User: The target is GMP synthase from Bacilli.

Target sequence: MKMNVLQHSIHEGIGLIGEWAENNGYEVNVYQAANNNVKLPEVIDTDMLVVLGGPMSVNDDEEWIVKERELIRGMLMAHKSYLGICFGAQQLSKTLGGDVSSCPKEVGWGEVKRLSNIIPGVPEKLDVLHWHGEQFRLPTEATPLFSSPLVENQGFIINENAIGLQFHLEMNEAGVREVVENDSKFIKGNKLKQSAADILKHKIPEMNKQALFAMLDYIKD

Starting binder: AKYRVADGYAWLRMGPGYYVPFPLSPAAAARLLEGPYESSDADFERFAEENVLPDLLETVRAFLRLR

This is the structural model for those sequences.
């Protein structure tokens, strides 16, 4: 089983997804995808595709962003497993004809509510890390999974094998520190009104790992 | 084993079943049809300085620090 991961920043890595992959016998290949000279993996060589966050917009005029969506489309056509996080969720939505636009900026820890119980082991509420200023529209065929008070569309599932999450469950303490230290200017003006110190002091809820693993278990081939 | 060369990439091994592929320069890809496994991170950094796309060298170093 091969998990191919598309990474867009050294500061936003695989995190807890790597632990799940090891426990489930996946070989992990982490591609530095935000580069027009990087060849992406092929659908035939991919059992699960994971597309991570990044500092770019899916609406930016870069060839690699479009090539990434072609790979995502190929995975969907082949009915293969997909998890998109933040940028990766927006890429999934845009691949399926959704739109990505500005939203109230959410930076820090905030609650999301579960909108569907289709995935066993996902609790009704999660306290998750937000780090975004854009939102996606749900594709027509999507089942909504999560919402927050400020942003209605926080997660969705398509075809029982493809999940997009606007928020982060994958970050451990080191990962949270990486984004705070390397993107602290983004905190200014956020609607959660959390400082860098507030974000760093917050304990990562243990339920977040359980929810992430439940979603990965649901979509795996 | 610390890395191998295949398919126009240097595949850095982060651990059992965990790899990071770095694209080779066009000149290096043409020259390096099969690669050796090397036994040290210092050997990979020198290899990357000569053979990996230069704009990825800081990313190479970042992954070596994580190992």
């Amino acid at each position: 089983m091969k998990m191919n991961v598309l990474q867009h920043s050294i500061h936003e890595g695989i995190g807890l997804i790597g632990e799940w992959a090891e426990n489930n016998g996946y070989e992990v290949n982490v591609y530095q995808a935000a580069n027009n000279n990087v060849k992406l993996p092929e659908v035939i060589d991919t059992d699960m595709l994971v597309v991570l966050g990044g500092p770019m917009s899916v609406n930016d005029d870069e060839e690699w962003i479009v090539k990434e969506r072609e790979l995502i489309r190929g995975m969907l056509m082949a009915h293969k497993s997909y998890l998109g996080i933040c940028f990766g969720a927006q890429q999934l939505s845009k691949t399926l004809g959704g739109d990505v636009s500005s939203c109230p900026k959410e930076v820090g820890w905030g609650e999301v509510k579960r909108l569907s119980n289709i995935i066993p082991g996902v609790p009704e509420k999660l306290d998750v890390l937000h780090w975004h200023g854009e939102q996606f529209r749900l594709p027509t065929e999507a089942t909504p999974l999560f919402s927050s008070p400020l942003v209605e569309n926080q997660g969705f599932i398509i075809n029982e094998n493809a999940i997009g999450l606007q928020f982060h469950l994958e970050m451990n303490e080191a990962g949270v520190r990486e984004v705070v230290e390397n993107d602290s200017k983004f905190i200014k003006g956020n609607k959660l009104k959390q400082s860098a110190a507030d974000i760093l002091k917050h304990k990562i809820p243990e339920m977040n790992k359980q929810a992430l693993f439940a979603m990965l278990d649901y979509i795996k081939d | 084993a610390k890395y191998r060369v295949a398919d126009g990439y240097a595949w850095l091994r982060m651990g059992p079943g965990y790899y990071v592929p770095f694209p080779l320069s066009p000149a290096a890809a043409a020259r390096l049809l099969e690669g050796p496994y090397e036994s040290s991170d210092a050997d990979f950094e020198r290899f990357a300085e000569e053979n990996v796309l230069p704009d990825l060298l800081e990313t190479v170093r970042a992954f070596l620090r994580l190992r």

Advisor: Every structure and outcome here is predicted rather than measured.

User: What does Tyr18Leu/Pro21Tyr/Pro23Thr/Phe63Val do to the binder?

Advisor: It comes out ahead in the prediction and becomes the reference. On binder strand 3, Tyr21 keeps proline's contact with target Tyr31 and adds hydrogen bonds to target Asn29 and, backbone to backbone, Val30. Thr23 still rests on target Val38 and now bonds to the Lys39 backbone. Leu18 gives up target Val30, and Val63 only grazes target Ile10. Proline lacks a backbone NH, so replacing it plausibly improves strand pairing, though no substitution is isolated.

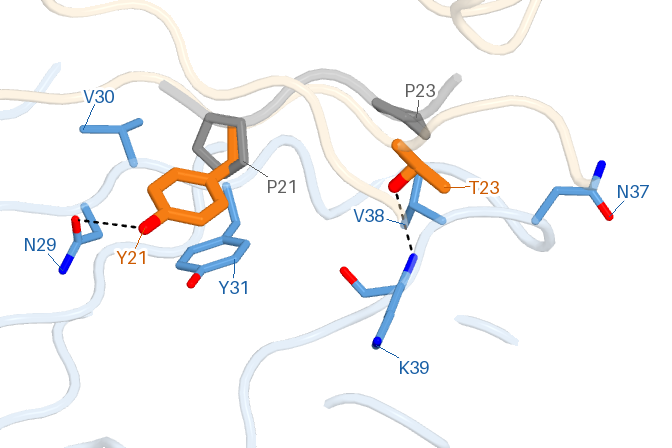
Pro21Tyr and Pro23Thr, with old side chains gray and new ones orange, beside target Asn29, Val30, Tyr31, Val38 and Lys39 in blue. Throughout, dashed lines are the polar contacts of just the one model drawn; the text follows the consensus of the predictions, so the two can differ.

User: Building on that, how does Asp55Glu/Val63Tyr fare?

Advisor: It scores far below the reference. Binder Asp55 had hydrogen-bonded to target Asn35, and Val63 lay near target Ile10. Larger side chains may fit poorly along helix 3, but the design cannot be placed reliably, so its contacts are unknown.

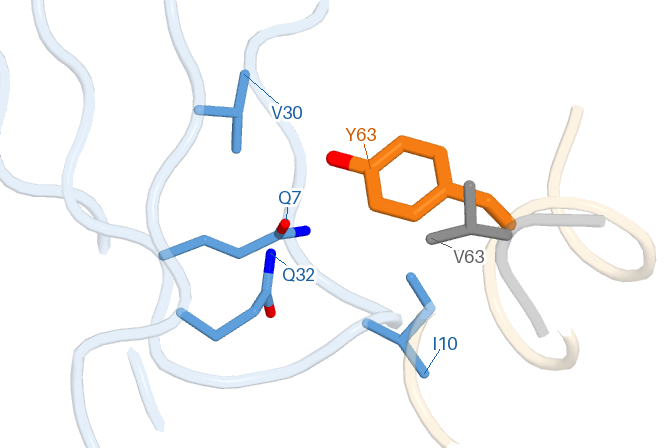
Val63Tyr laid onto the reference pose, near target Ile10, Val30 and Gln32.

User: And Thr23Ala/Leu56Val?

Advisor: This pair is predicted to weaken binding greatly. In the reference, binder Thr23 bonds to the backbone of target Lys39, and binder Leu56 lies against target Gln32 and Val38. No dependable pose emerges, perhaps because alanine lacks the hydroxyl and valine has less reach.

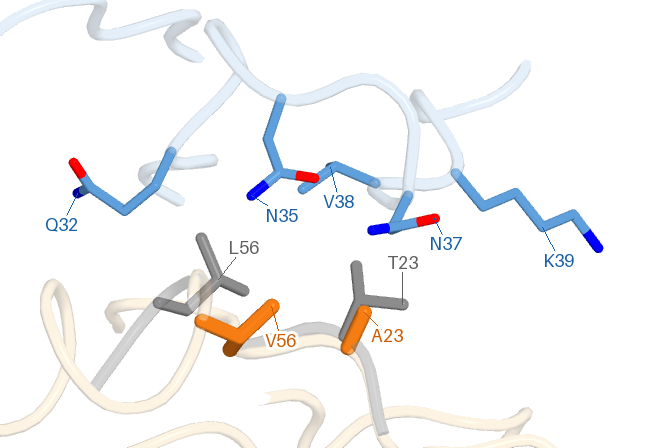
Thr23Ala and Leu56Val with target Gln32, Val38 and Lys39.

User: What about Leu18Phe/Tyr19Ile/Thr23Pro/Asp55Asn?

Advisor: It is far inferior by the score. Phe18 adds contacts with target Ile14 and Val30, and Asn55 preserves the bond to target Asn35. However, Ile19 leaves target Glu27, and binder Pro23, Asp7 and Tyr9 lack earlier hydrogen bonds to target Lys39 or Leu40. The extra packing apparently cannot offset these losses.

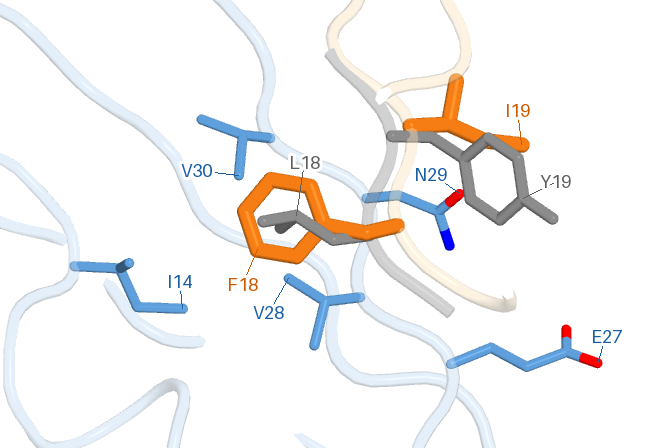
Tyr19Ile and Leu18Phe with target Ile14, Glu27, Val28 and Val30.

User: How does Tyr9Leu/Phe22Thr/Leu53Tyr/Asp55Asn compare?

Advisor: It comes out far behind in the prediction, with no trustworthy placement. The replaced residues had touched a stretch of the target from Tyr31 to Leu40, so the cause could lie at several points.

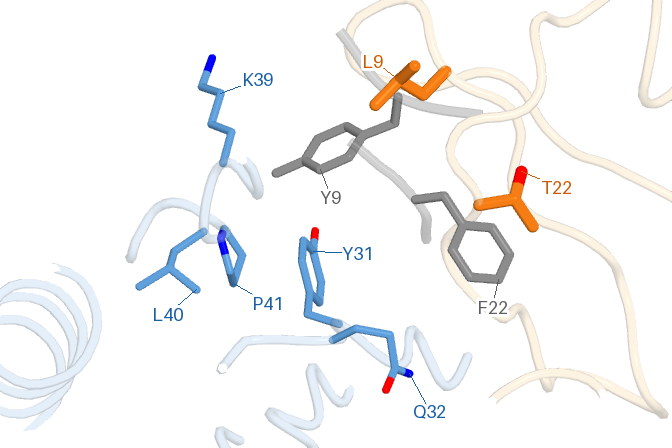
Tyr9Leu and Phe22Thr with target Tyr31, Gln32 and Lys39.

User: What happens with Tyr9Leu/Thr59Asn?

Advisor: It is expected to enhance affinity, and it becomes the new reference. On helix 3, Asn59 keeps threonine's contact with target Gln32, adds a hydrogen bond to it and reaches target Ile10. On strand 2, Leu9 stays against target Lys39 but gives up tyrosine's hydrogen bonds and its contact with target Tyr31. Binder Tyr21 also loses its bond to target Asn29. An amide suits glutamine as a partner, which may explain the gain, but either substitution could be responsible.

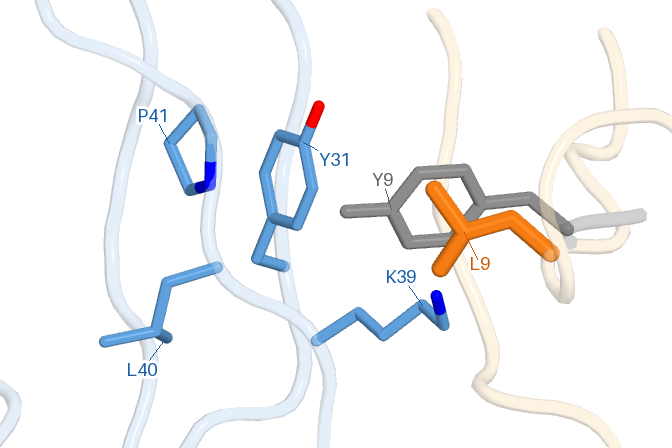
Tyr9Leu with target Tyr31, Lys39 and Leu40.

User: From there, what about Leu9Pro/Tyr21Arg?

Advisor: The design scores far below the new reference, and its pose is uncertain. Binder Leu9 had leaned on target Lys39, and Tyr21 on target Asn29 and Tyr31. Proline may distort strand 2, while arginine puts a flexible, charged chain where a ring sat.

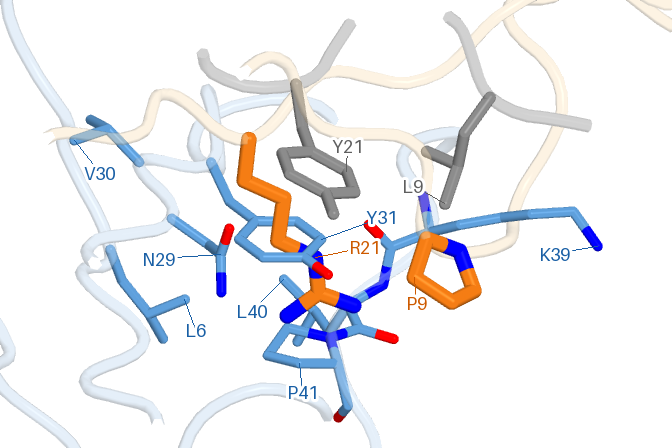
Tyr21Arg and Leu9Pro laid onto the reference pose, near target Asn29, Tyr31 and Lys39.

User: And Leu18Met/Val20Phe/Leu53Val/Asn59Gly?

Advisor: It is inferior by the score. Met18 holds target Val28 and Phe20 settles on target Val30, but Val53 trades target Val38 for Asn35. Gly59 loses target Gln32 entirely, and glycine may also loosen the helix.

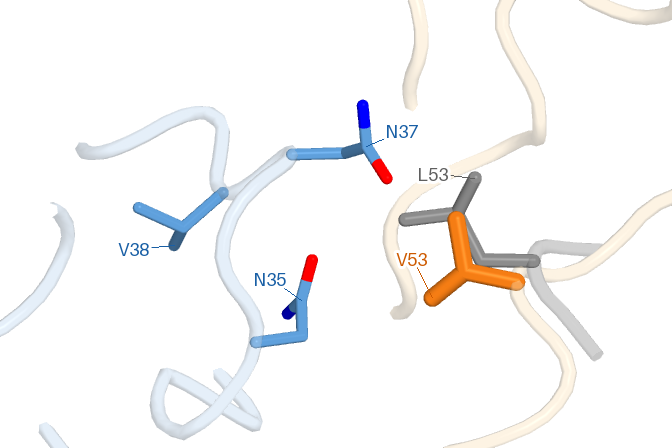
Leu53Val with target Asn35, Asn37 and Val38.

User: What does Gly17Tyr/Tyr21Phe/Thr23Ala/Glu58His do?

Advisor: It is expected to reduce affinity sharply. Binder Gly17 had paired with the backbone of target Val28, and Glu58 had touched target Ile10. Both change while positions 21 and 23 lose their hydroxyls, and without a credible pose the effects cannot be separated.

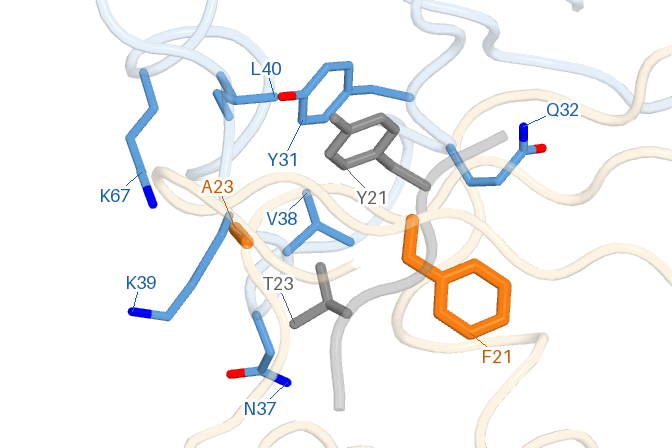
Tyr21Phe and Thr23Ala laid onto the reference pose, near target Tyr31, Val38 and Lys39.

User: How about Leu9Val/Tyr21Trp?

Advisor: The prediction puts it far behind. Trp21 still covers target Asn29 and Tyr31 and gains a bond to Asn29, but its backbone no longer pairs with target Gln32. The shorter Val9 leaves target Lys39, and binder Leu53 leaves target Val38, suggesting a looser fit along that loop.

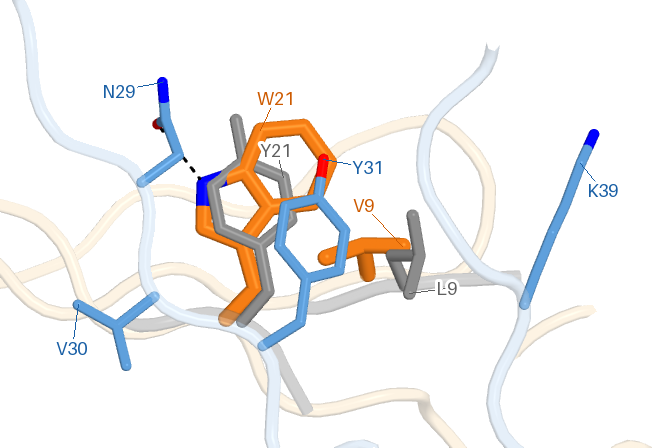
Tyr21Trp and Leu9Val with target Asn29, Tyr31 and Lys39.

User: And Asp7Asn/Phe22Trp?

Advisor: By the score it is far inferior. Like their predecessors, Asn7 only brushes target Lys39 and Trp22 lies on target Gln32. Binder Leu53 loses target Val38, while Val20 and Tyr21 on the binder gain contacts. These shifts do not explain so large a drop.

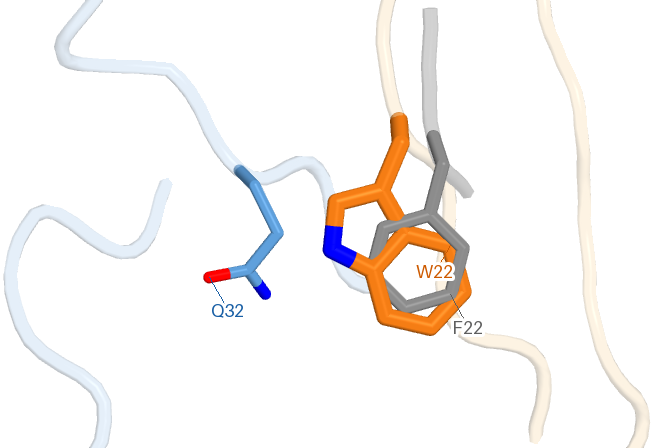
Phe22Trp with target Gln32.

User: What comes of Leu9Phe/Tyr21Pro/Thr23Pro/Asn59Thr?

Advisor: It is predicted to weaken binding substantially. Phe9 gains target Tyr31, but the prolines lose the hydrogen bonds to the target backbone at Val30, Gln32 and Lys39, and Thr59 touches Gln32 without bonding to it. Disrupted strand pairing is a likely contributor.

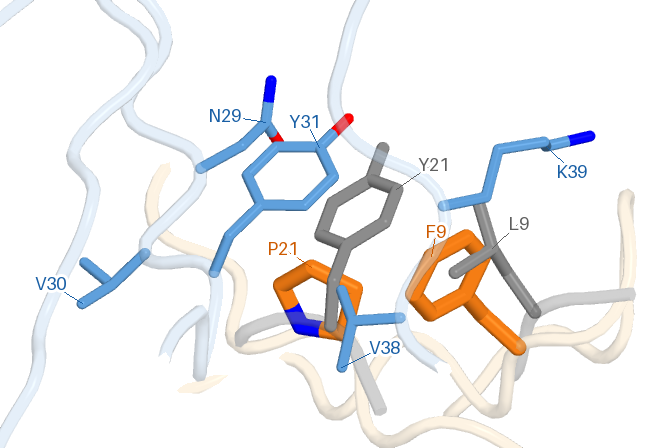
Tyr21Pro and Leu9Phe with target Val30, Tyr31 and Lys39.

User: How does Gly17Lys/Thr23Leu do?

Advisor: It scores far below the reference. Lys17 adds a bond to the backbone of target Gly25 and contact with Tyr26. Leu23, however, shifts from target Val38 and Lys39 to Asn37, and binder Leu53 and Leu56 both lose Val38. Leucine may be too bulky where threonine fits.

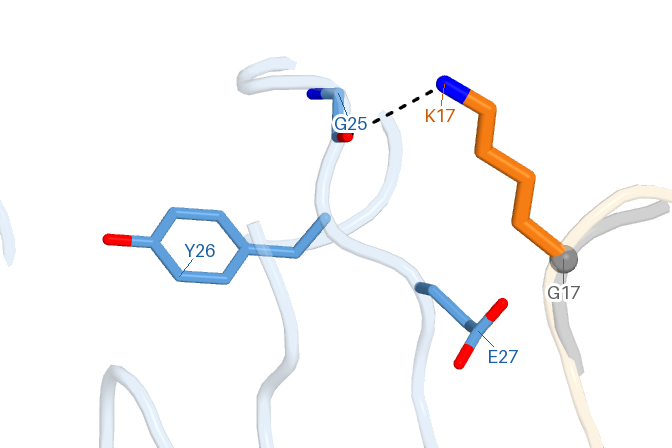
Gly17Lys with target Gly25, Tyr26 and Glu27.

User: What about Leu18Met/Leu53Ile?

Advisor: This design comes out behind in the prediction. Met18 reaches target Ile14 as well as Val28, while Ile53 keeps target Asn37 but loses Val38. As with valine, branching close to the backbone may suit this loop position less well.

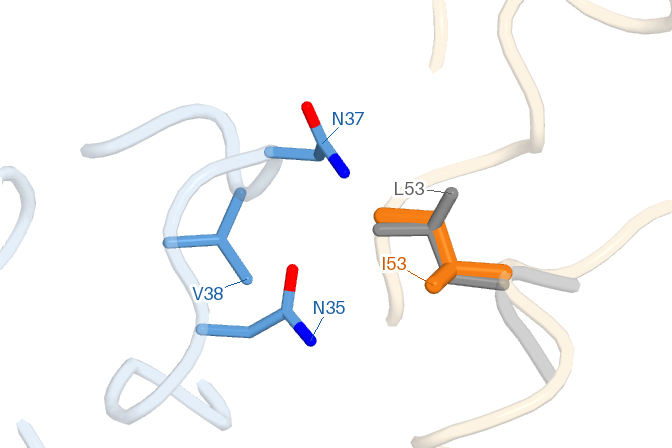
Leu53Ile with target Asn35, Asn37 and Val38.

User: And Tyr19Phe/Tyr21Phe/Phe22Ile/Asp55Tyr?

Advisor: It is expected to reduce affinity greatly. The original strand residues had lined target Glu27 through Gln32, and binder Asp55 had bonded to target Asn35. Losing hydroxyls and a small hydrogen-bond acceptor could matter, but the pose is too uncertain to tell.

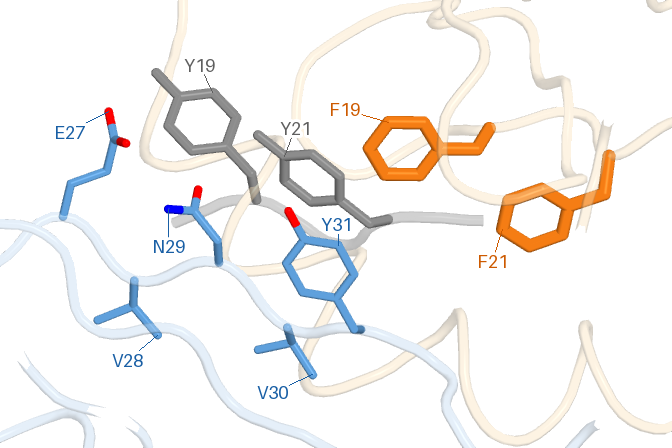
Tyr21Phe and Tyr19Phe laid onto the reference pose, beside target Glu27 through Tyr31.

User: How does Leu9Tyr/Tyr21Leu fare?

Advisor: It scores below the reference. Tyr9 regains target Tyr31 and the bonds to the target backbone at Lys39 and Leu40, while Leu21 keeps all of tyrosine's partners. The contacts do not account for the decline.

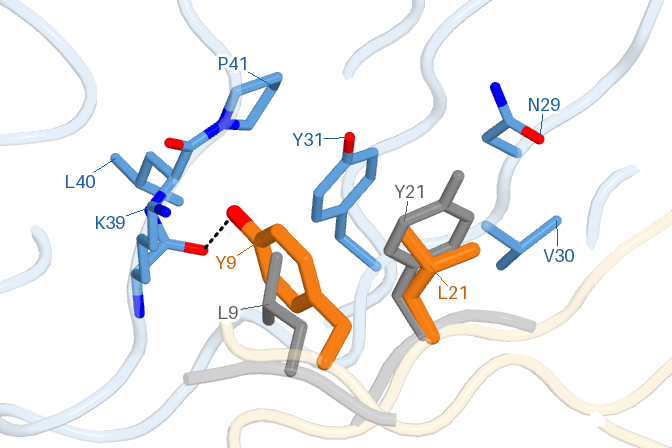
Tyr21Leu and Leu9Tyr with target Asn29, Tyr31, Lys39 and Leu40.

User: Which design is best overall?

Advisor: The one carrying Tyr9Leu/Tyr18Leu/Pro21Tyr/Pro23Thr/Thr59Asn/Phe63Val. It is far superior to the start by the score, and its interface is confidently predicted.

Final sequence: AKYRVADGLAWLRMGPGLYVYFTLSPAAAARLLEGPYESSDADFERFAEENVLPDLLENVRAVLRLR

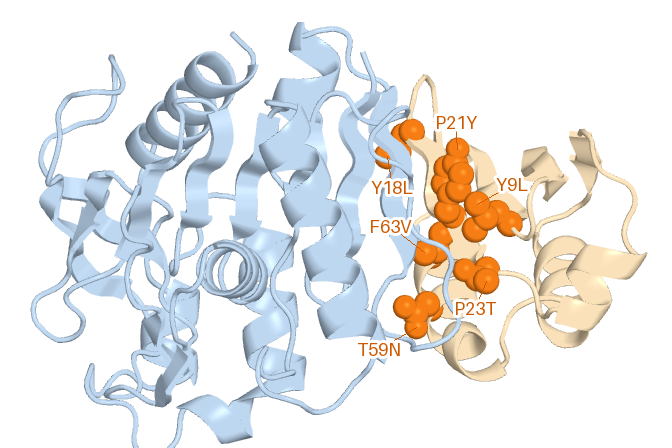
The final complex, with the target pale blue, the binder pale orange and side chains that differ from the start as orange spheres.

User: What does this target want from a binder?

Advisor: The predictions favor backbone pairing of binder Gly17, Tyr19 and Tyr21 with target Val28, Val30 and Gln32. Alongside it, they favor tyrosine at 21 over target Asn29 and Tyr31, nonpolar Leu18 and Phe22 against target Val28 and Gln32, and a small hydroxyl-bearing threonine at 23 for the backbone of target Lys39.

Leucines at binder positions 9, 53 and 56 cover the target loop from Asn37 to Lys39. On helix 3, the short polar side chains of Asp55 and Asn59 bond to target Asn35 and Gln32.

The predictions disfavor proline at 21 or 23, alanine or leucine at 23, and changes that pull binder Leu53 off target Val38. Added contacts alone often fail to help. Because the substitutions come in groups, each preference for a single position remains an inference.